The target was an ABC transporter substrate-binding protein from Enterococcus.

Target sequence: MLLEQSDKKLNRGVFLKRTWGKNLTILMLGIIITGCGEKSQETAKETKAYTFAVSTTVQSLDPKLAIDPTSQLVLNNVMEGLYKLNAKGEIVPGGANGLPEISKDGLKYVIRLRKDAMWSNGTPVVADDYVYSWKRTLSNQDSPNIGFFESIKNGKEIISGTMKPDKLGVYAKDKNTLVINLSTPIPYFTSMLINTAFFPQKQEVVEKEGDRYGTNSDSVIYNGPYIGVHGT

Starting nanobody, numbered sequentially like the target: QVQLQESGGGLVQPGGSLRLSCAASGSLSRFTYFGWYRQAPGKQRELVAAIELIPSDNYADSVKGRFTISRDNAKNTVYLQMNSLKPEDTAVYYCTAYNALSNREYWGQGTQVTVSS

Folding the sequences together gives this model.
């Protein structure tokens, strides 16, 4: 597996950047960072590629399907959910802009998104990317990740087949505001949101790739600090 | 398989202190949530204190300022320091942990705390 990261996150506060243009071909997973004729090439050219060994083959990069530790490790490097763990093991915002606003009864979560979060194709990561992703997982009753959504309003009914996935208690109030209604209070719900099952997905890409989505580095779009450059 | 084992309960006089410990049979570094619950006779189980790594200050109103939850990853142990104990604190205390990777919640067997003169 090969990952490419800007080394700026560790010391200088420089965010991972990507360039448009020609792919930099590297083994397993790496960031495709090659600018061809673009204005901001200097910043993008400081990005490094990393290669590290994994214990097993990556089975899927689709958040709907990924359950094995190796796939989740890769997903955590190339994609990003609302919240994540930092190097100290602390929960910090990922795509979210701060901690959730939680109702007194613990049933309603309002999560504002960072306005600067981007997909690898240059489009913004928006609240509907989370809503689409979660409802998509529940549309496949054979998904190993449906259990994560059980306590979201109507989640049990959708899992049992008595309600359609579009009734899941999650919606975008606007492009940068996600609202989640729970059917029961869950003190660890923010911790639950770290799991790769809650990662956003760009509907346009998922639908264009169809059954290929998540099967290789070229079939997904990235919102994390690395992008995948896949070899066999 | 992770197992949680509480200890440190017992009989204490009002105003006294106890420190509960929750030892895990596996590494705590894989858990992102730790909680202490209690259940008094004839009552439902209630959350007493919880740690998510940030923020870590979820306490029931009845125990704020008196109880402190903490963890020691090197010892694979979560603690509940209970000060200024009251008879109303008498309950069985349960330790819990949640693993976000596997979506699994773990519970200890409980330890009795009795506050009585």
């Amino acid at each position: 597996m090969l990952l490419e990261q800007s080394d700026k996150k560790l010391n200088r506060g420089v965010f991972l950047k990507r360039t448009w243009g020609k792919n930099l071909t590297i083994l397993m997973l790496g960031i495709i960072i090659t600018g061809c004729g673009e204005k901001s090439q200097e910043t993008a050219k400081e990005t490094k590629a990393y290669t590290f060994a994994v214990s097993t083959t990556v089975q899927s990069l689709d958040p709907k399907l990924a359950i094995d530790p190796t796939s989740q490790l890769v997903l955590n490097n190339v994609m990003e959910g609302l919240y994540k763990l930092n190097a100290k093991g602390e929960i910090v915002p990922g795509g979210a802009n701060g901690l959730p606003e939680i109702s007194k009864d613990g049933l309603k979560y309002v999560i504002r998104l960072r306005k600067d979060a981007m997909w690898s194709n240059g489009t913004p990561v928006v609240a509907d990317d989370y809503v689409y992703s979660w409802k998509r997982t529940l549309s496949n009753q054979d998904s190993p990740n449906i259990g994560f959504f059980e306590s979201i309003k109507n989640g049990k009914e959708i899992i049992s087949g008595t309600m359609k996935p579009d009734k899941l208690g999650v919606y975008a109030k606007d492009k940068n505001t996600l609202v989640i209604n729970l059917s029961t209070p869950i003190p660890y719900f923010t911790s639950m949101l770290i799991n790769t099952a809650f990662f956003p997905q760009k509907q346009e890409v998922v639908e264009k790739e169809g059954d290929r989505y998540g099967t290789n580095s070229d079939s997904v779009i990235y919102n994390g600090p690395y992008i995948g450059v896949h070899g066999t | 398989q992770v197992q949680l084992q509480e200890s440190g309960g017992g009989l204490v006089q009002p105003g006294g202190s106890l420190r509960l410990s929750c030892a895990a049979s596996g590494s705590l570094s894989r858990f992102t949530y730790f909680g202490w619950y209690r259940q008094a006779p004839g009552k439902q189980r209630e959350l007493v204190a919880a740690i998510e790594l940030i923020p870590s200050d979820n306490y029931a109103d009845s125990v704020k300022g008196r109880f402190t939850i903490s963890r020691d990853n090197a010892k694979n142990t979560v603690y509940l320091q209970m000060n200024s104990l009251k008879p109303e604190d008498t309950a069985v205390y349960y330790c819990t942990a949640y693993n976000a990777l596997s979506n699994r919640e773990y519970w200890g067997q409980g330890t009795q705390v009795t506050v009585s003169s």

All structures and binding effects were computed, not measured.

## Step 1: Thr32Ser/Asn103Lys

The binder's Thr32, in CDR1, lay against target Leu85 and Ile91 and hydrogen-bonded to Ser191, while its CDR3 residue Asn103 rested on target Phe148. In predicted binding, the Thr32Ser/Asn103Lys variant fell far short of the starting design, which remained the baseline. The variant could not be placed reliably on the target, so the cause could have been the lost methyl group, the new charge or both.

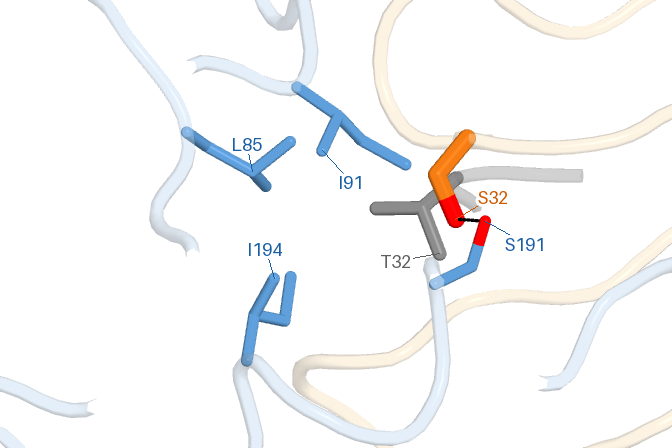
Thr32Ser beside target Leu85, Ile91, Ser191 and Ile194, with the old side chain gray, the new one orange and the target's residues blue. Each close-up shows one of several predicted models, with close polar atoms joined by dashes; only those that persist from model to model count as bonds in the text.

## Step 2: Tyr33Trp/Leu53Gly

Tyr33 in CDR1 sat against target Pro187 and Tyr188, and Leu53 in CDR2 against target Gly89 and Glu90. Bearing Tyr33Trp/Leu53Gly, the binder was predicted to bind more strongly and became the baseline. Trp33 kept the packing and added a hydrogen bond to the backbone of target Pro187. Gly53 only grazed the surface, while neighbouring Ile54 reached target Leu99. The larger ring may have suited the target loop, or glycine may have freed CDR2; neither was tested alone.

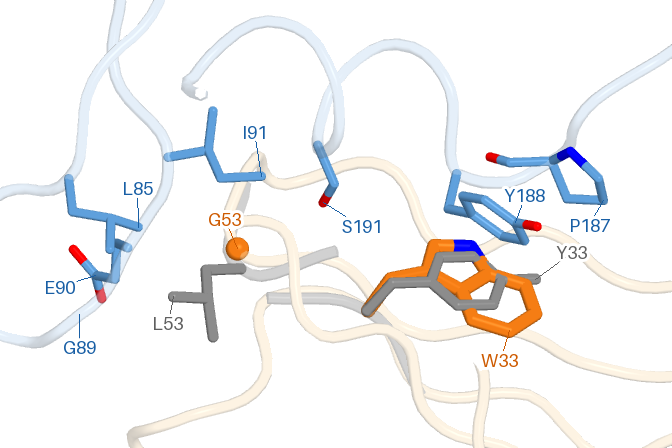
Tyr33Trp/Leu53Gly with target Gly89, Glu90, Ile91, Pro187 and Tyr188.

## Step 3: Asn103Ser/Glu105Asp

In CDR3, Asn103 contacted target Phe148, and Glu105 leaned on target Tyr188. Under Asn103Ser/Glu105Asp, modelled binding was worse, and the baseline stood. Ser103 kept its contact and bonded to target Asn195, but Asp105 scarcely reached Tyr188. The binder's Ala100 and Leu101 also lost their backbone hydrogen bonds to Asn195, suggesting that the shorter side chains left CDR3 less well seated.

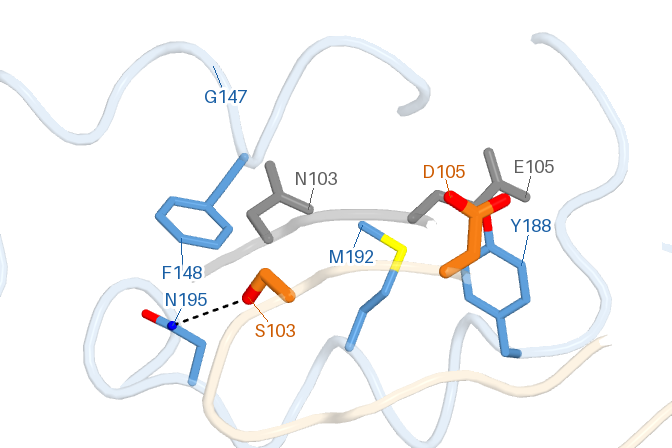
Asn103Ser/Glu105Asp with target Phe148, Tyr188 and Asn195.

## Step 4: Ile54Val/Tyr98Val

Ile54 in CDR2 touched target Ile91 and Leu99, while Tyr98 in CDR3 spanned target Tyr188, Ser191 and Met192. Against the target, the Ile54Val/Tyr98Val variant performed far worse than the baseline in the predictions and was dropped. Val54 made only glancing contact, and Val98 reached just Tyr188. The smaller side chains probably left hydrophobic surface uncovered at both sites.

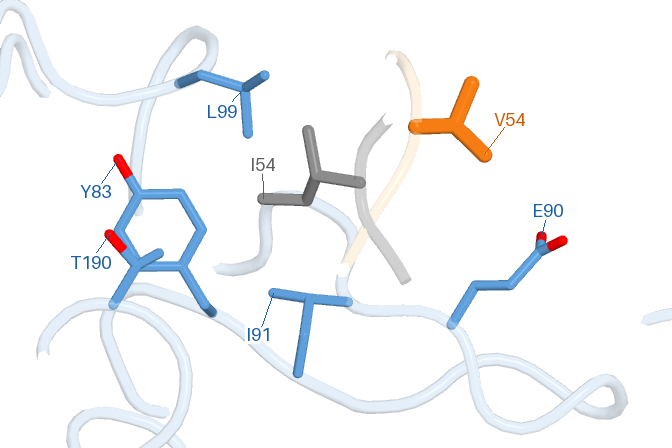
Ile54Val with target Glu90, Ile91 and Leu99.

## Step 5: Glu52Phe/Leu101Asp

Glu52 in CDR2 lay against target Ile91 and hydrogen-bonded to Ser191. In CDR3, Leu101 made a backbone hydrogen bond to target Asn195. For this binder, Glu52Phe/Leu101Asp was predicted to hinder binding severely and was not kept. No dependable pose emerged. Phenylalanine cannot replace glutamate's polar bonding, and aspartate put a charge where a hydrophobic group had been, so either could have been responsible.

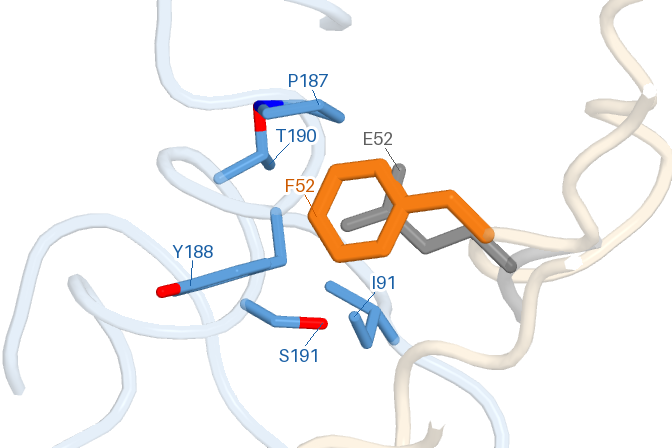
Glu52Phe, with the variant laid onto the earlier design's pose, near target Ile91, Thr190 and Ser191.

## Step 6: Trp33Ser/Ala100Ser

The binder's Trp33 covered target Pro187 and Tyr188, while its Ala100, in CDR3, touched target Ile194 and made a backbone hydrogen bond to Asn195. The Trp33Ser/Ala100Ser variant was expected to bind less strongly, leaving the baseline unchanged. Ser33 lost both packing and bonding to Pro187, and Ser100 kept its bond but lost Ile194. Small polar side chains seemed a poor match for these nonpolar partners, though their effects were not separated.

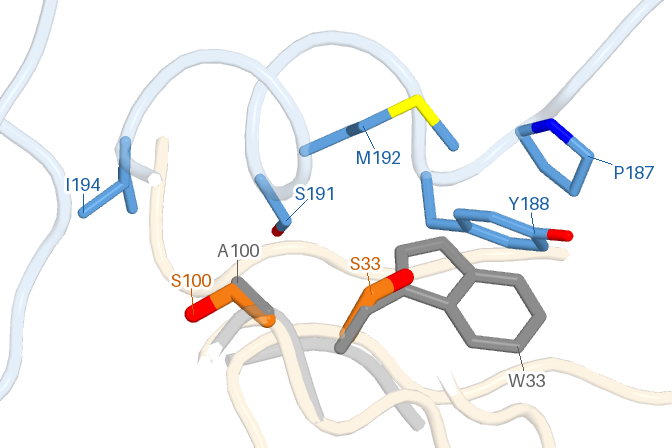
Trp33Ser/Ala100Ser with target Pro187, Tyr188, Met192 and Ile194.

## Step 7: Asn99Ser/Leu101Trp

In CDR3, Asn99 had no lasting contact with the target, and Leu101 offered only its backbone bond to target Asn195. The Asn99Ser/Leu101Trp variant outperformed the baseline in computed binding and replaced it. Ser99 stayed unengaged, whereas Trp101 traded the bond for packing against target Leu85 and Ile194. The binder's Glu52 also lost its bond to target Ser191. A broad indole over an aliphatic patch plausibly outweighed these losses, although Ser99 may have helped indirectly.

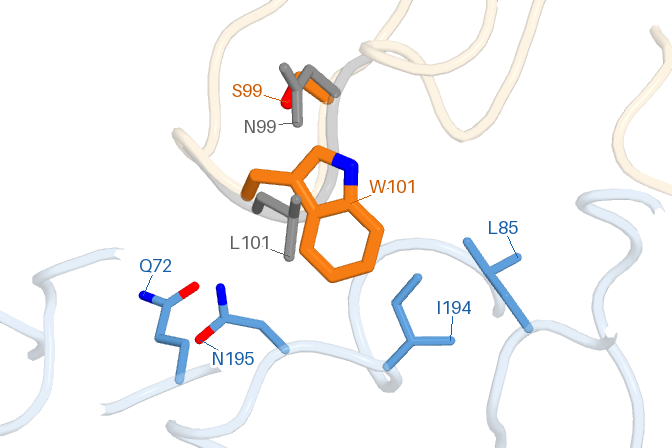
Asn99Ser/Leu101Trp with target Gln72, Leu85, Ile194 and Asn195.

## Step 8: Thr32Phe/Tyr98Asn

The binder's Thr32 hydrogen-bonded to target Ser191 and now touched Ile194, while its Tyr98 rested on target Tyr188 and Met192. With Thr32Phe/Tyr98Asn, the binder was predicted to bind far less strongly, and the pair was discarded. The modelled complex was too uncertain to interpret. Crowding at position 32 and loss of the ring at 98 were both possible causes.

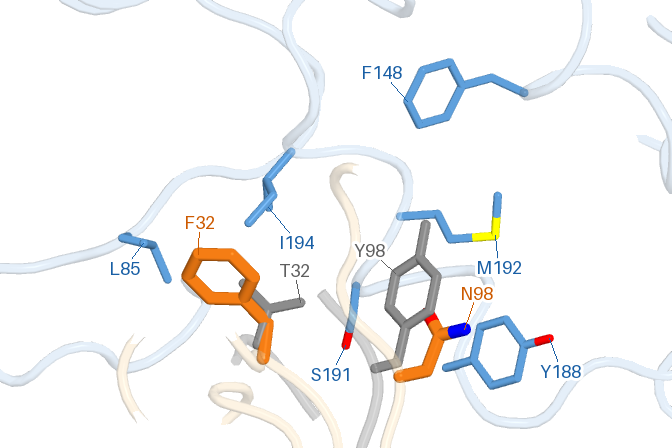
Thr32Phe/Tyr98Asn with target Tyr188, Ser191, Met192 and Ile194.

## Step 9: Asp57Pro/Trp101Asp

Asp57 in CDR2 made no consistent contact, while Trp101 in CDR3 covered target Leu85 and Ile194. Under Asp57Pro/Trp101Asp, predicted binding was worse, so the baseline held. Pro57 likewise found no partner, and Asp101 merely brushed target Asn195. Giving up the hydrophobic packing for a short, charged side chain was the likely cost, though proline could also have strained CDR2.

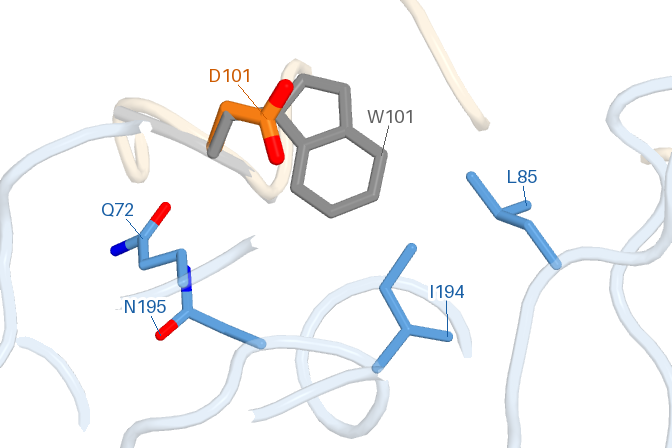
Trp101Asp with target Leu85, Ile194 and Asn195.

## Step 10: Tyr98Val

The binder's Tyr98, which bridged target Tyr188 and Met192, was now mutated alone. In the model, Tyr98Val performed worse than the baseline and was set aside. Val98 lost Met192, and the binder's Thr32 lost its hydrogen bonding to target Ser191, suggesting that the tyrosine also supported nearby contacts. The drop was milder than in step 4, hinting that Ile54Val had contributed there, though the baselines differed.

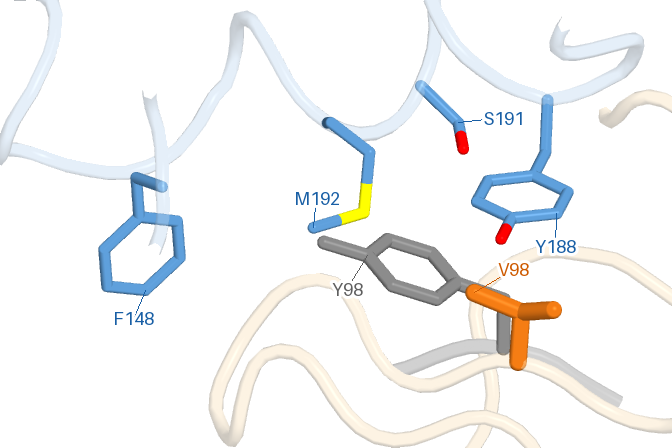
Tyr98Val with target Phe148, Tyr188, Ser191 and Met192.

## Step 11: Glu52Pro/Ala100Asp

The binder's Glu52 lay against target Ile91, their backbones hydrogen-bonded. Its Ala100 nestled against target Met192 and Ile194 and bonded to Asn195. Glu52Pro/Ala100Asp greatly hindered computed binding and was rejected. The model settled on no trustworthy arrangement. Proline lacks a backbone amide hydrogen and restricts the loop, while aspartate would bring charge to a nonpolar site; either might have disrupted the fit.

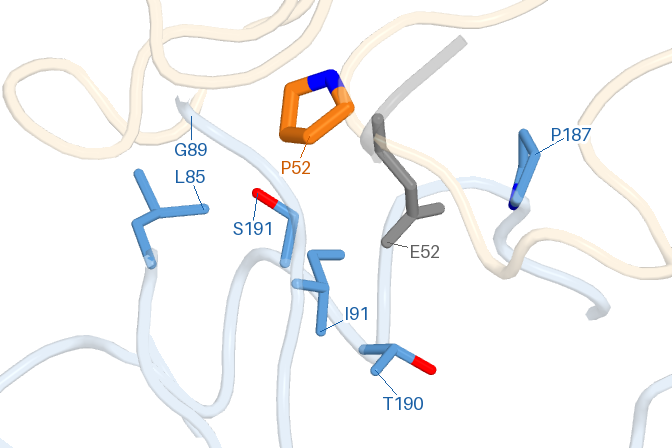
Glu52Pro with target Gly89, Ile91, Thr190 and Ser191.

## Step 12: Tyr98Phe

Tyr98Phe removed just the hydroxyl from the binder ring lying against target Tyr188 and Met192. The variant was expected to bind less strongly, so tyrosine stayed. Phe98 kept both partners and added target Ser191, so the contacts did not explain the decline.

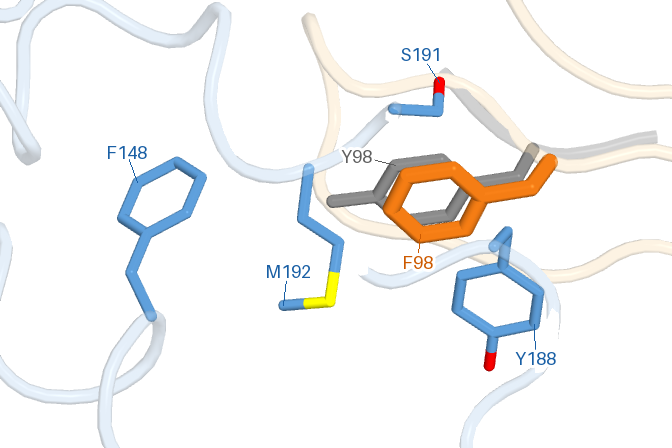
Tyr98Phe with target Phe148, Tyr188, Ser191 and Met192.

## Step 13: Asn103Tyr

The binder's Asn103 sat against Phe148 in a target helix. The Asn103Tyr variant underperformed the baseline by a wide margin in predicted binding and was not carried forward. Tyr103 still met Phe148, and no contact was lost elsewhere, leaving the result unexplained.

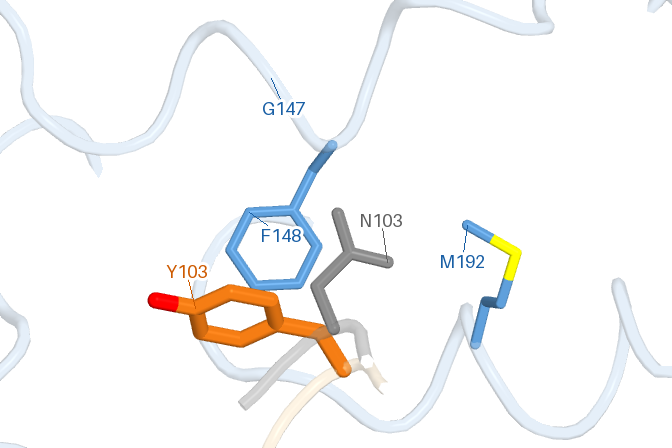
Asn103Tyr with target Gly147, Phe148 and Met192.

## Step 14: Pro55Ser

Pro55 in CDR2 only skimmed target Leu99. Bearing Pro55Ser, the binder was predicted to bind more strongly and became the baseline. Ser55 itself hardly touched target Glu90, but the binder's Ile54 now packed against target Gly89 and formed a backbone-to-backbone hydrogen bond with it. At target Ser191, the binder's Glu52 gained packing and its Thr32 lost a backbone bond. Removing the rigid proline probably let CDR2 settle along the target strand.

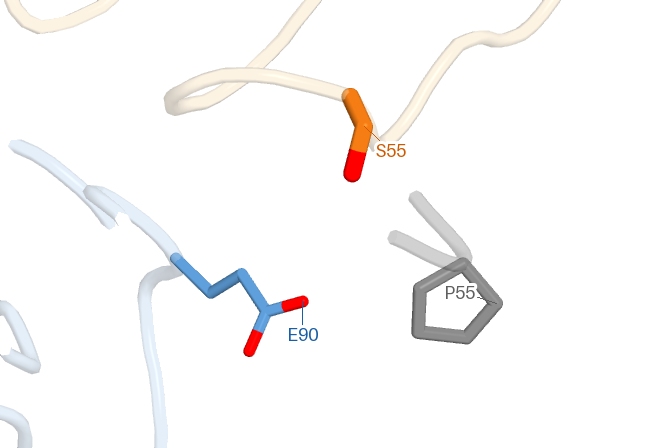
Pro55Ser near target Glu90, with the old binder laid onto the new pose.

## The final design and what the target favors

The best design carried Tyr33Trp/Leu53Gly/Pro55Ser/Asn99Ser/Leu101Trp. It was predicted to bind far better than the start, with a confidently modelled interface.

Final sequence: QVQLQESGGGLVQPGGSLRLSCAASGSLSRFTWFGWYRQAPGKQRELVAAIEGISSDNYADSVKGRFTISRDNAKNTVYLQMNSLKPEDTAVYYCTAYSAWSNREYWGQGTQVTVSS

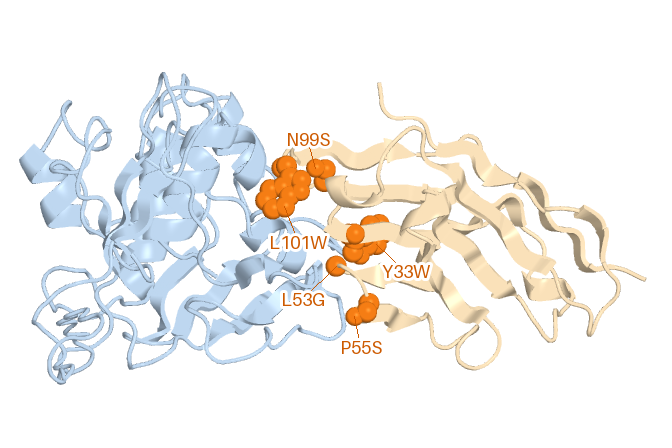
The whole final complex, with the target pale blue, the binder pale orange and side chains that differ from the start as orange spheres.

The predictions favored large aromatics on the target's nonpolar patches: binder Trp33 on Pro187 and Tyr188, binder Tyr98 on Tyr188 and Met192, and binder Trp101 on Leu85 and Ile194. The evidence was clearest for Tyr98, since each tryptophan arrived with another mutation. Framework Leu47 added packing on target Pro187, and the binder's small Ala100 fitted against target Ile194 while bonding to Asn195.

Around these, the favored binder kept polar side chains: Thr32 and Glu52 bonded to target Ser191, Asn103 to the backbone of target Gly147, and Glu105 to target Tyr188. In CDR2, the predictions preferred Ile54 along the target's Gly89–Glu90 strand, followed by serine rather than proline.

They disfavored valine or even phenylalanine at binder position 98, and tyrosine at 103. Paired mutations argued, less directly, against aspartate at 100 or 101, shrinking residues 33, 54 or 105, and replacing Thr32 or Glu52.